User: Here is a 69-residue minibinder aimed at a CENP-V/GFA domain-containing protein from Roseobacteraceae. How does the starting design sit?

Target sequence: MSDTCKLSCTCGQMQWHIKAGADGRHLICYCPDCQTGTRHLGKQDSYLTDGGTQIFQTTPDNFVIDQGAEHLGLMRLGPKGLFRWYATCCDTPIANTLPSPTLPFVGAVLPAGTDHFGRATCHANTDSATKKIRQRGVPGAVYSLFWRAAKALISGKDKLRPFFNPDKTPVVAPKVLTLEERNSARP

Starting design: GGSSEEERERIKRILRKLIKLFKSFIEFLKVMQEENKDSDNEPMKSFIRNMIGFFKFLISITKAILRSL

Here is the predicted structure of the unmutated complex.
Amino acid sequence: MSDTCKLSCTCGQMQWHIKAGADGRHLICYCPDCQTGTRHLGKQDSYLTDGGTQIFQTTPDNFVIDQGAEHLGLMRLGPKGLFRWYATCCDTPIANTLPSPTLPFVGAVLPAGTDHFGRATCHANTDSATKKIRQRGVPGAVYSLFWRAAKALISGKDKLRPFFNPDKTPVVAPKVLTLEERNSARP
Amino acid sequence: GGSSEEERERIKRILRKLIKLFKSFIEFLKVMQEENKDSDNEPMKSFIRNMIGFFKFLISITKAILRSL
Repeated sequence: MSDTCKLSCTCGQMQWHIKAGADGRHLICYCPDCQTGTRHLGKQDSYLTDGGTQIFQTTPDNFVIDQGAEHLGLMRLGPKGLFRWYATCCDTPIANTLPSPTLPFVGAVLPAGTDHFGRATCHANTDSATKKIRQRGVPGAVYSLFWRAAKALISGKDKLRPFFNPDKTPVVAPKVLTLEERNSARP
Repeated sequence: GGSSEEERERIKRILRKLIKLFKSFIEFLKVMQEENKDSDNEPMKSFIRNMIGFFKFLISITKAILRSL
């Protein structure tokens, strides 16, 4: 699949896409933190399957916000966790990034049942899935992630937009969940 | 370039870029480690720990080469 992947928040005000031909890997992450983030936003029914989050892992140059950027929000489940980007207009998950743009990395979050990128080649953290699922494909996913990031750096691809300012700060100040919020949303 | 010193400086710049790249891989692996700290998935935890160690070793070697130039 090399077509543009068009994505929208639940209410339609925010729209983004993954570029046609984007270098990336479709994976499913079952970790408690991904489940907690989605549940905090109230989107578990449309974004979790068996506790798994569909992710297309790519680099920021392939991720484009088309409209509604004023609705972009940023949360963290704790002070050391991933940056978790969402649409504030309707609490729709968008993407996960590292807290720094030094390594070009974005995990584009996809709705449950997405088949645009074919079958997932990696199932990670499956001990936290709601049914018995075998973990597989993790070394390959990590290798491809590092290789993809190195290629993007060598080619001079934009690693900042849309998530980071030129000074490498995030475009939105992160909101760190309270312990109560995090604990309420844990699976 | 046309001098041995110019070639040496080019090599030093490449080595410094490699150290920066390896450090960024470690920062990613540390985020994975944080995401897995409460997990019972010991093969995943061991994989992350071993990868961090591997890149720390590569940084150590690269720094030793850099010091010799």

Advisor: Its first helix lays Phe25, Phe28 and Val31 across a hydrophobic patch that includes the target's Leu82, Leu98, Leu103, Phe105, Leu145 and Phe146. Its second helix adds Met44, Phe47 and Phe55 along the target's Val138, Pro139, Val142 and Phe146. All structures and outcomes here are computed, not measured.

User: The first step is p.Glu34Arg. The binder's Glu34 rests against target Lys80. What happens?

Advisor: The variant is predicted to bind worse, with no reliable placement on the target. Putting a positive charge beside a lysine probably causes repulsion.

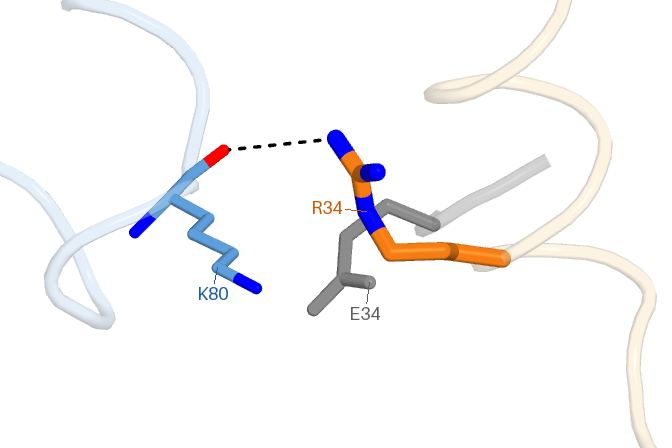
Close-up of p.Glu34Arg with target Lys80, showing the old side chain in gray, the new one in orange and the target in blue. Dashes in these pictures mark polar contacts in a single prediction; some don't hold up in repeat predictions, and the text doesn't count them.

User: What about p.Lys20Gln/p.Ser24Phe? Lys20 has no consistent partner, while Ser24 meets target Thr102 and Leu103.

Advisor: Predicted binding is worse, and the pose is uncertain. A phenyl ring may not fit where serine does, though the replacements are not separated.

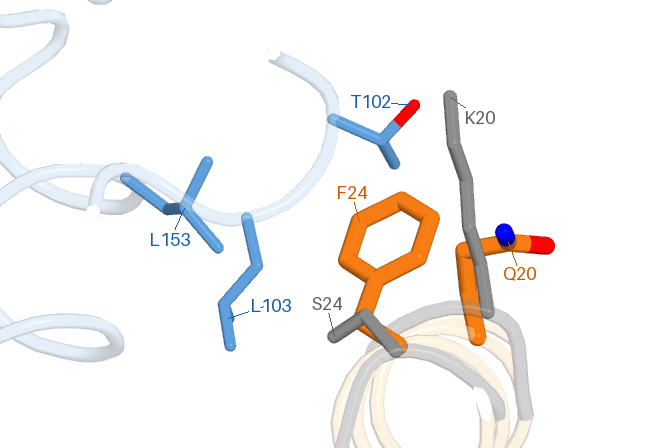
The p.Lys20Gln/p.Ser24Phe sites with target Thr102, Leu103 and Leu153.

User: Next is p.Phe25Trp/p.Glu35Asp. Phe25 touches target Leu103 and Phe146. Glu35 forms a salt bridge with target Arg84 and lies against Leu82 and the like-charged Asp33.

Advisor: This is predicted to bind far worse, without a dependable pose. Tryptophan may be too bulky, or aspartate may keep the repulsion while falling short of the arginine.

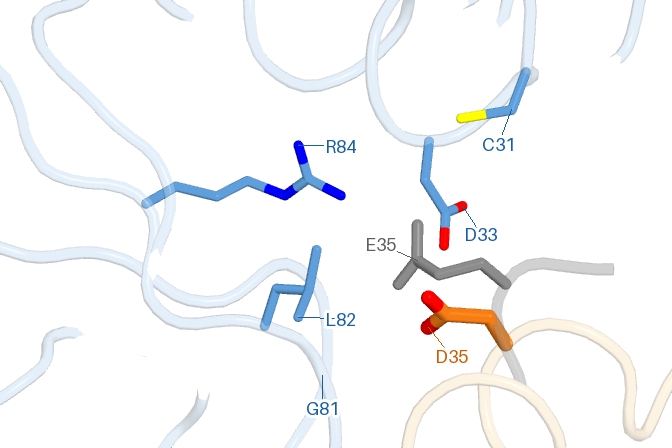
The p.Glu35Asp site with target Asp33, Leu82 and Arg84.

User: And p.Glu35Gln/p.Asn36Ile? Glu35 has those same neighbors, and Asn36 grazes target Asn125.

Advisor: The pair is predicted to bind better and becomes the incumbent, the design that later steps build on and are compared with. Gln35 keeps target Leu82 and hydrogen-bonds to Arg84, Ile36 still only grazes Asn125, and binder Met51 gains target Val142. Removing the charge beside target Asp33 plausibly helps, although Ile36 may contribute.

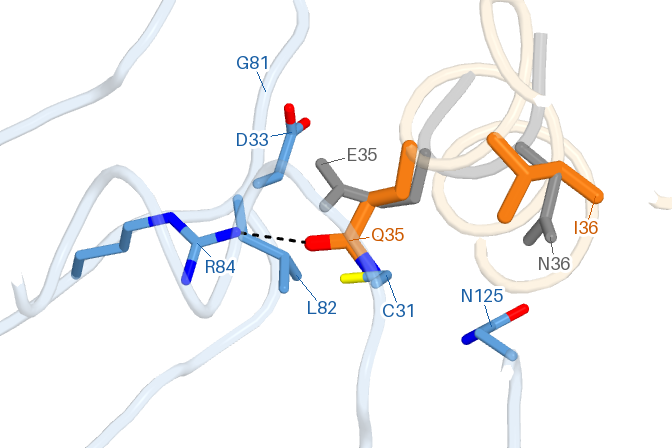
The p.Glu35Gln/p.Asn36Ile sites with target Asp33, Leu82, Arg84 and Asn125.

User: How does p.Phe47His/p.Phe55Met fare? Phe47 leans on target Pro139, and Phe55 on target Phe146.

Advisor: It is predicted to bind worse. Neither new side chain holds a contact, and target Phe146 trades the binder's Phe28 and Leu29 for Leu21 and Phe22. The original rings may help seat the second helix.

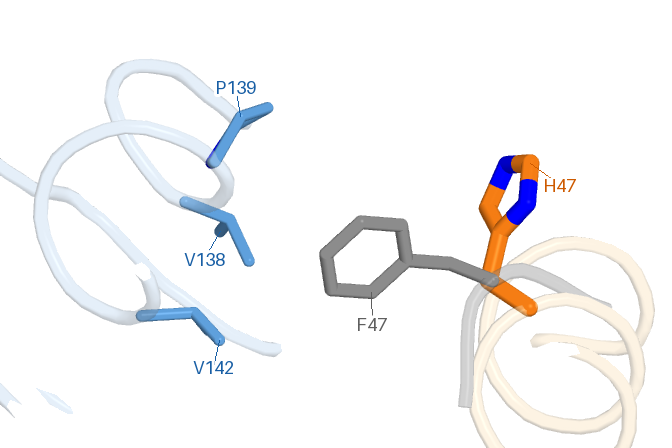
The p.Phe47His site with target Val138, Pro139 and Val142.

User: Consider p.Ser24Leu/p.Phe28Met. Ser24 touches target Leu103, and Phe28 nestles among target Leu98, Leu103, Phe105, Leu145 and Phe146.

Advisor: Far worse binding is predicted, and no clear pose emerges. Methionine may fill the ring's pocket poorly, leucine may crowd position 24, or both.

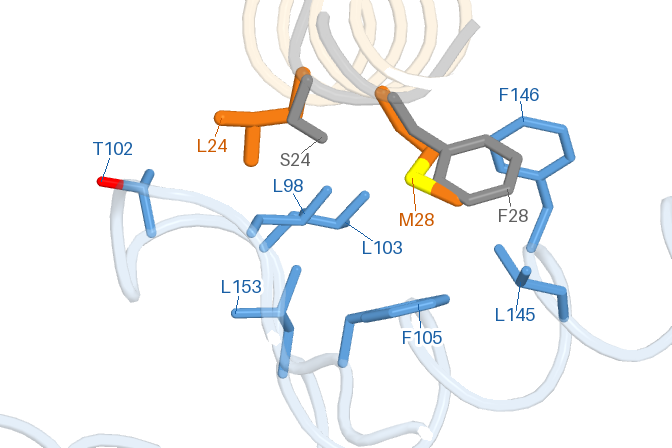
The p.Ser24Leu/p.Phe28Met sites with target Leu98, Leu103, Phe105, Leu145 and Phe146.

User: What of p.Phe25Leu/p.Glu34Pro, where the old residues meet target Leu103 and Phe146, and target Lys80, respectively?

Advisor: The design is predicted to bind far worse and cannot be placed reliably. Proline lacks the backbone hydrogen that a helix needs, so it is a likely cause, but leucine's share is unknown.

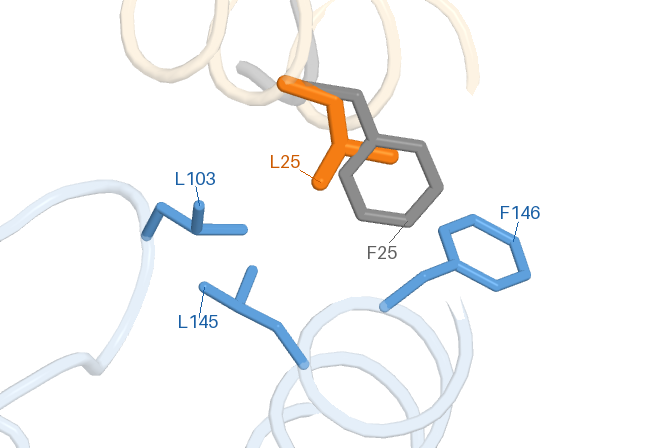
The p.Phe25Leu site with target Leu103, Leu145 and Phe146.

User: Then p.Phe47Leu/p.Phe55Gln, replacing the rings against target Pro139 and Phe146?

Advisor: That variant is predicted to bind worse. Neither Leu47 nor Gln55 stays in touch with the target, suggesting that at least one ring supplies useful hydrophobic surface.

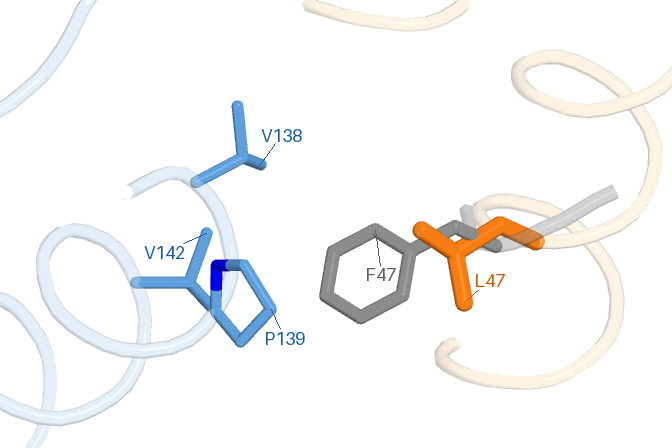
The p.Phe47Leu site with target Val138, Pro139 and Val142.

User: Now p.Phe28Tyr/p.Met32Phe. Phe28 occupies its hydrophobic pocket, and Met32 just brushes target Val142.

Advisor: Predicted binding is far worse, with no trustworthy pose. Burying a hydroxyl among nonpolar residues could be costly, as could the added bulk at position 32.

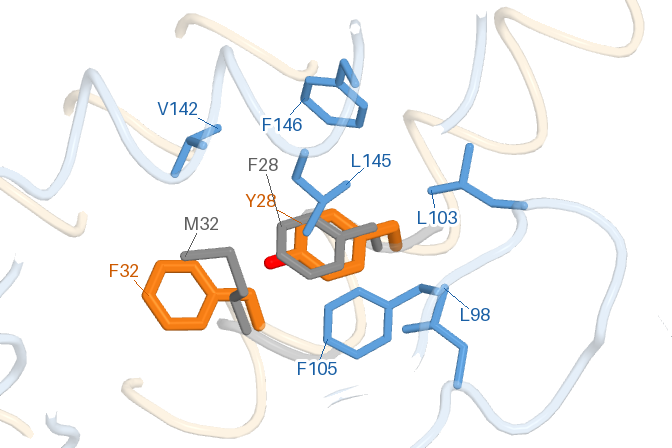
The p.Phe28Tyr/p.Met32Phe sites with target Leu98, Phe105, Val142 and Leu145.

User: What does p.Gln35Thr/p.Phe47Met do? Gln35 engages target Leu82 and Arg84, and Phe47 meets target Pro139.

Advisor: It is predicted to bind about as well as the incumbent, which stays. Thr35 touches target Asp33 instead, and Met47 reaches target Val138. Unless the effects cancel, neither the hydrogen bond nor the ring at 47 seems essential.

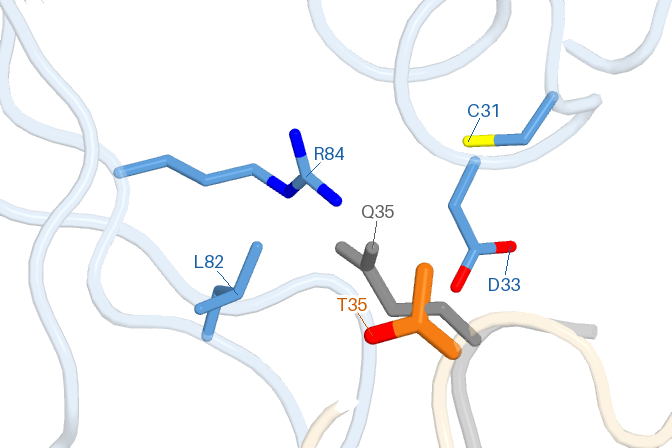
The p.Gln35Thr site with target Asp33, Leu82 and Arg84.

User: And p.Glu34Asp/p.Asn41Pro? Glu34 adjoins target Lys80. Asn41, in the binder's loop, touches target Asp127 and hydrogen-bonds to Gln135.

Advisor: These give far worse predicted binding and an unresolved pose. Aspartate is shorter and less suited to helices, while proline could distort the loop. Either might be responsible.

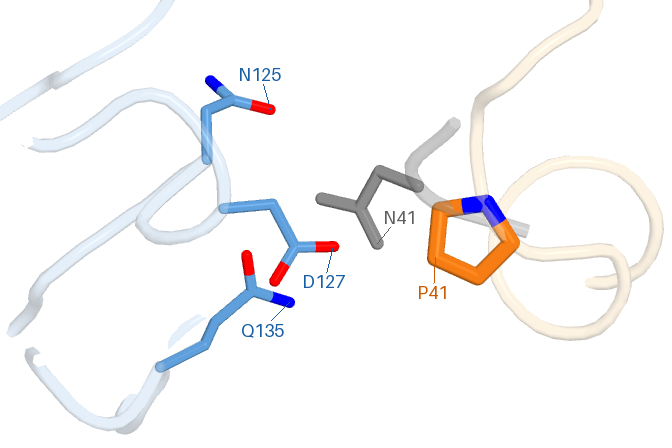
The p.Asn41Pro site with target Asn125, Asp127 and Gln135.

User: Take p.Asn41Tyr/p.Met44Gln. Asn41 is as before, and Met44 rests on target Val138.

Advisor: The result is predicted to bind worse. Tyr41 lies against target Asp127 and Gln135, while Gln44 hydrogen-bonds to target Asn125 and Gln135. These new bonds, and one from binder Ser39 to target Asp127, may not repay the lost hydrophobic contact.

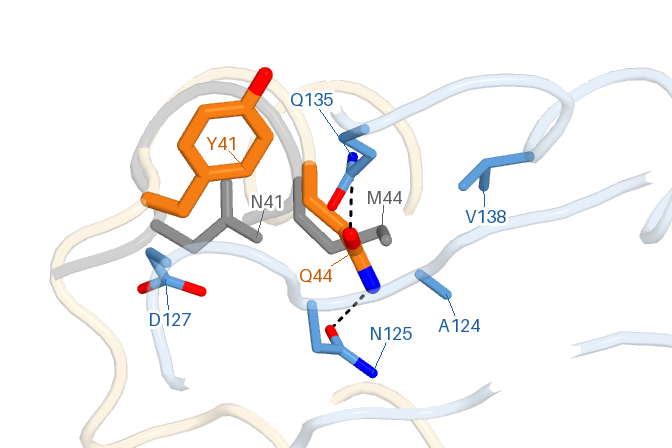
The p.Asn41Tyr/p.Met44Gln sites with target Asn125, Asp127, Gln135 and Val138.

User: How about p.Leu29Ala/p.Asn41Asp? Leu29 touches target Phe146, and Asn41 meets target Asp127 and Gln135.

Advisor: This is predicted to bind better, making it the incumbent. Ala29 has no lasting contact, Asp41 sits by the like-charged target Asp127, and binder Val31 picks up target Pro99. The contacts do not readily explain the gain.

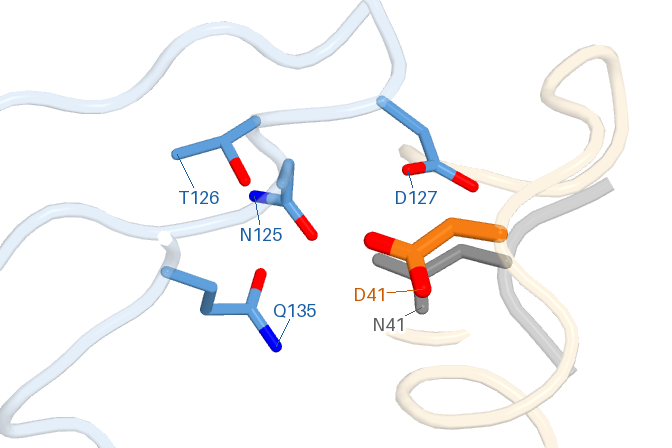
The p.Asn41Asp site with target Asp127 and Gln135.

User: What about p.Phe25Met alone, at the position facing target Leu103 and Phe146?

Advisor: It is predicted to bind better and takes over as incumbent. Met25 keeps both partners and adds target Leu145. The binder's Lys20 reaches target Thr102, and its Leu21 reaches target Phe146, which Phe28 and Met51 leave. A flexible, unbranched chain probably fits here more easily than a ring.

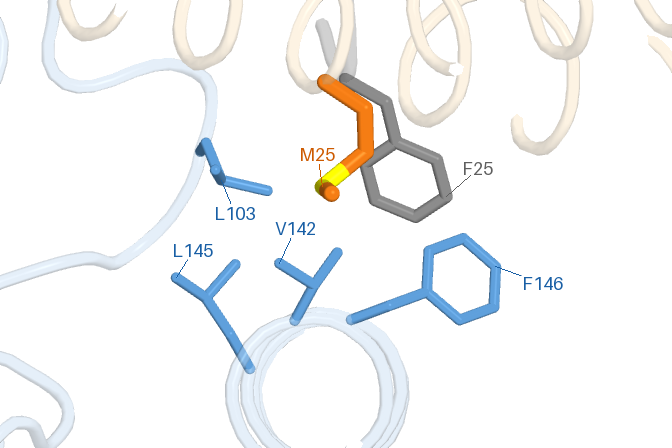
The p.Phe25Met site with target Leu103, Leu145 and Phe146.

User: Next, p.Leu21Phe/p.Val31Phe. Leu21 contacts target Phe146 and Ala150, and Val31 contacts target Leu82, Leu98 and Pro99.

Advisor: The pair is predicted to bind far worse, leaving the pose in doubt. One or both sites probably lack room for a ring.

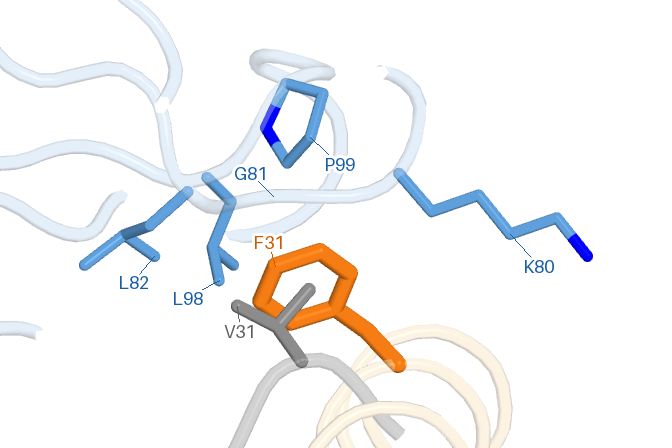
The p.Val31Phe site with target Leu82, Leu98 and Pro99.

User: And p.Lys20Met/p.Glu34Pro? Lys20 touches target Thr102, near the like-charged Lys159 and Lys168. Glu34 still meets target Lys80.

Advisor: Binding is predicted to be far worse. Neither new residue maintains a contact, and binder Ser24 and Ile36 lose target Thr102 and Asn125, respectively. Helix disruption by proline is again plausible, though not isolated.

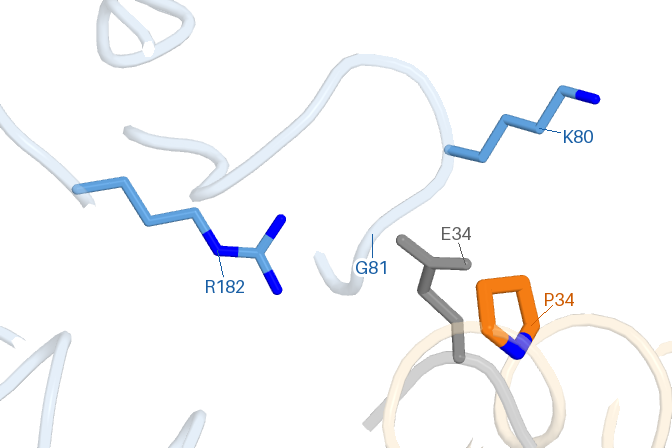
The p.Glu34Pro site with target Lys80, Gly81 and Arg182.

User: What happens with p.Gln35Lys? Gln35 now touches target Cys31, Asp33 and Leu82, and hydrogen-bonds to Arg84.

Advisor: It is predicted to bind far worse, with no convincing pose. Although target Asp33 might attract lysine, repulsion from Arg84 probably dominates. Flanked by both charges, this site seems to suit a neutral residue.

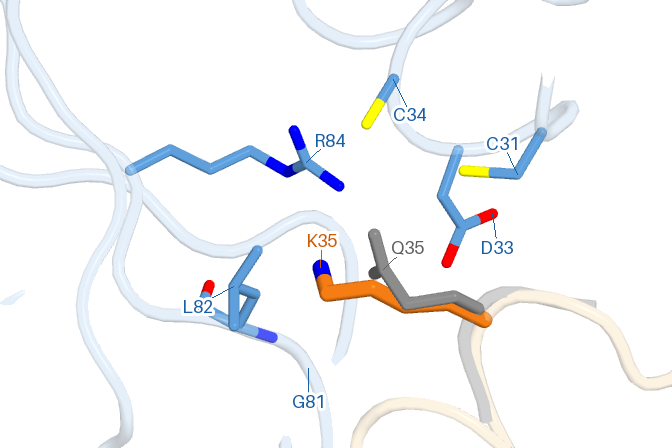
The p.Gln35Lys variant laid onto the earlier design's pose, with target Asp33, Leu82 and Arg84.

User: What about p.Ser24Gly/p.Ile48Tyr? Ser24 lies against target Thr102 and Leu103, and Ile48 has no regular partner.

Advisor: This is predicted to bind better and becomes the incumbent. Gly24 skims target Leu98, Thr102 and Leu103, and Tyr48 skims target Val138. Binder Lys17 hydrogen-bonds to the backbone of target Leu153, while binder Lys20 touches that leucine and forms a salt bridge with target Asp158. Glycine may let the helix settle closer, but tyrosine could share the credit.

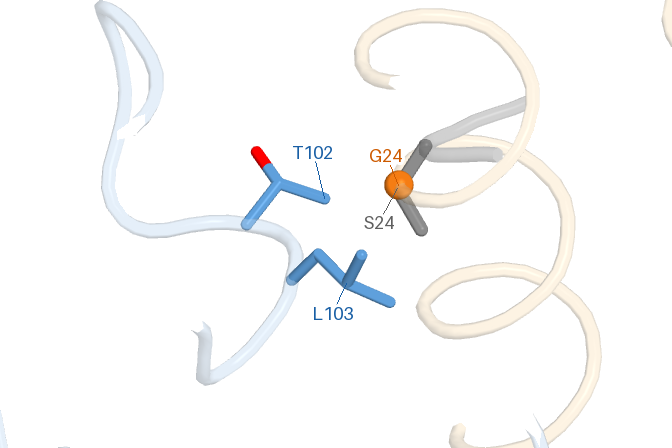
The p.Ser24Gly site with target Thr102 and Leu103.

User: Which design is best overall?

Advisor: That last incumbent, which is predicted to bind far better than the start and has a confidently modelled interface. It carries p.Ser24Gly/p.Phe25Met/p.Leu29Ala/p.Glu35Gln/p.Asn36Ile/p.Asn41Asp/p.Ile48Tyr.

Final design: GGSSEEERERIKRILRKLIKLFKGMIEFAKVMQEQIKDSDDEPMKSFYRNMIGFFKFLISITKAILRSL

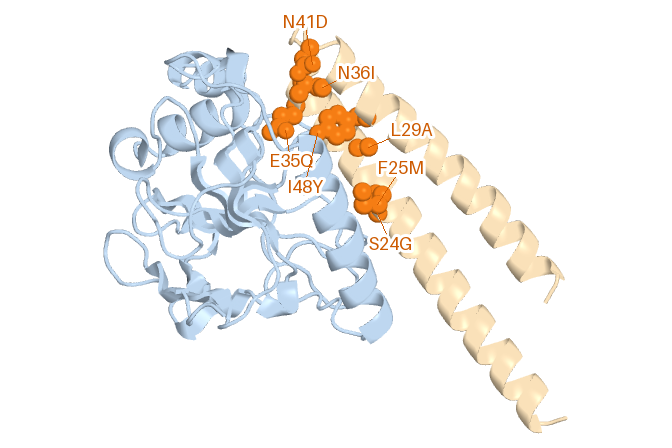
The whole final complex, with the target pale blue, the binder pale orange and side chains that differ from the start as orange spheres.

User: So what does this target want from a binder?

Advisor: The predictions favor a closely fitted hydrophobic face. The binder's Phe28 sits among target Leu98, Phe105, Val142 and Leu145, with flexible Met25 against target Leu103, Leu145 and Phe146. Modest aliphatic side chains, Leu21 and Val31, flank them, and position 24 seems best kept tiny. On the second helix, nonpolar Met44, Phe47, Met51 and Phe55 cover target Val138, Val142 and Phe146, with methionine apparently tolerated at 47.

Around the rim, the predictions favor glutamate at 34 beside target Lys80 and a neutral polar residue at 35. In the final model, binder Lys17 bonds to the backbone of target Leu153 and Ile154, Lys20 pairs with target Asp158, and Glu27 and Asp41 hydrogen-bond to target Ser100 and Gln135, respectively.

The clearest thing to avoid is positive charge at 34 or 35. On the weaker evidence of paired replacements, the predictions also disfavor proline at 34 or 41, extra bulk at 21, 24, 25, 31 or 32, and giving up Phe28, Met44 or Phe55.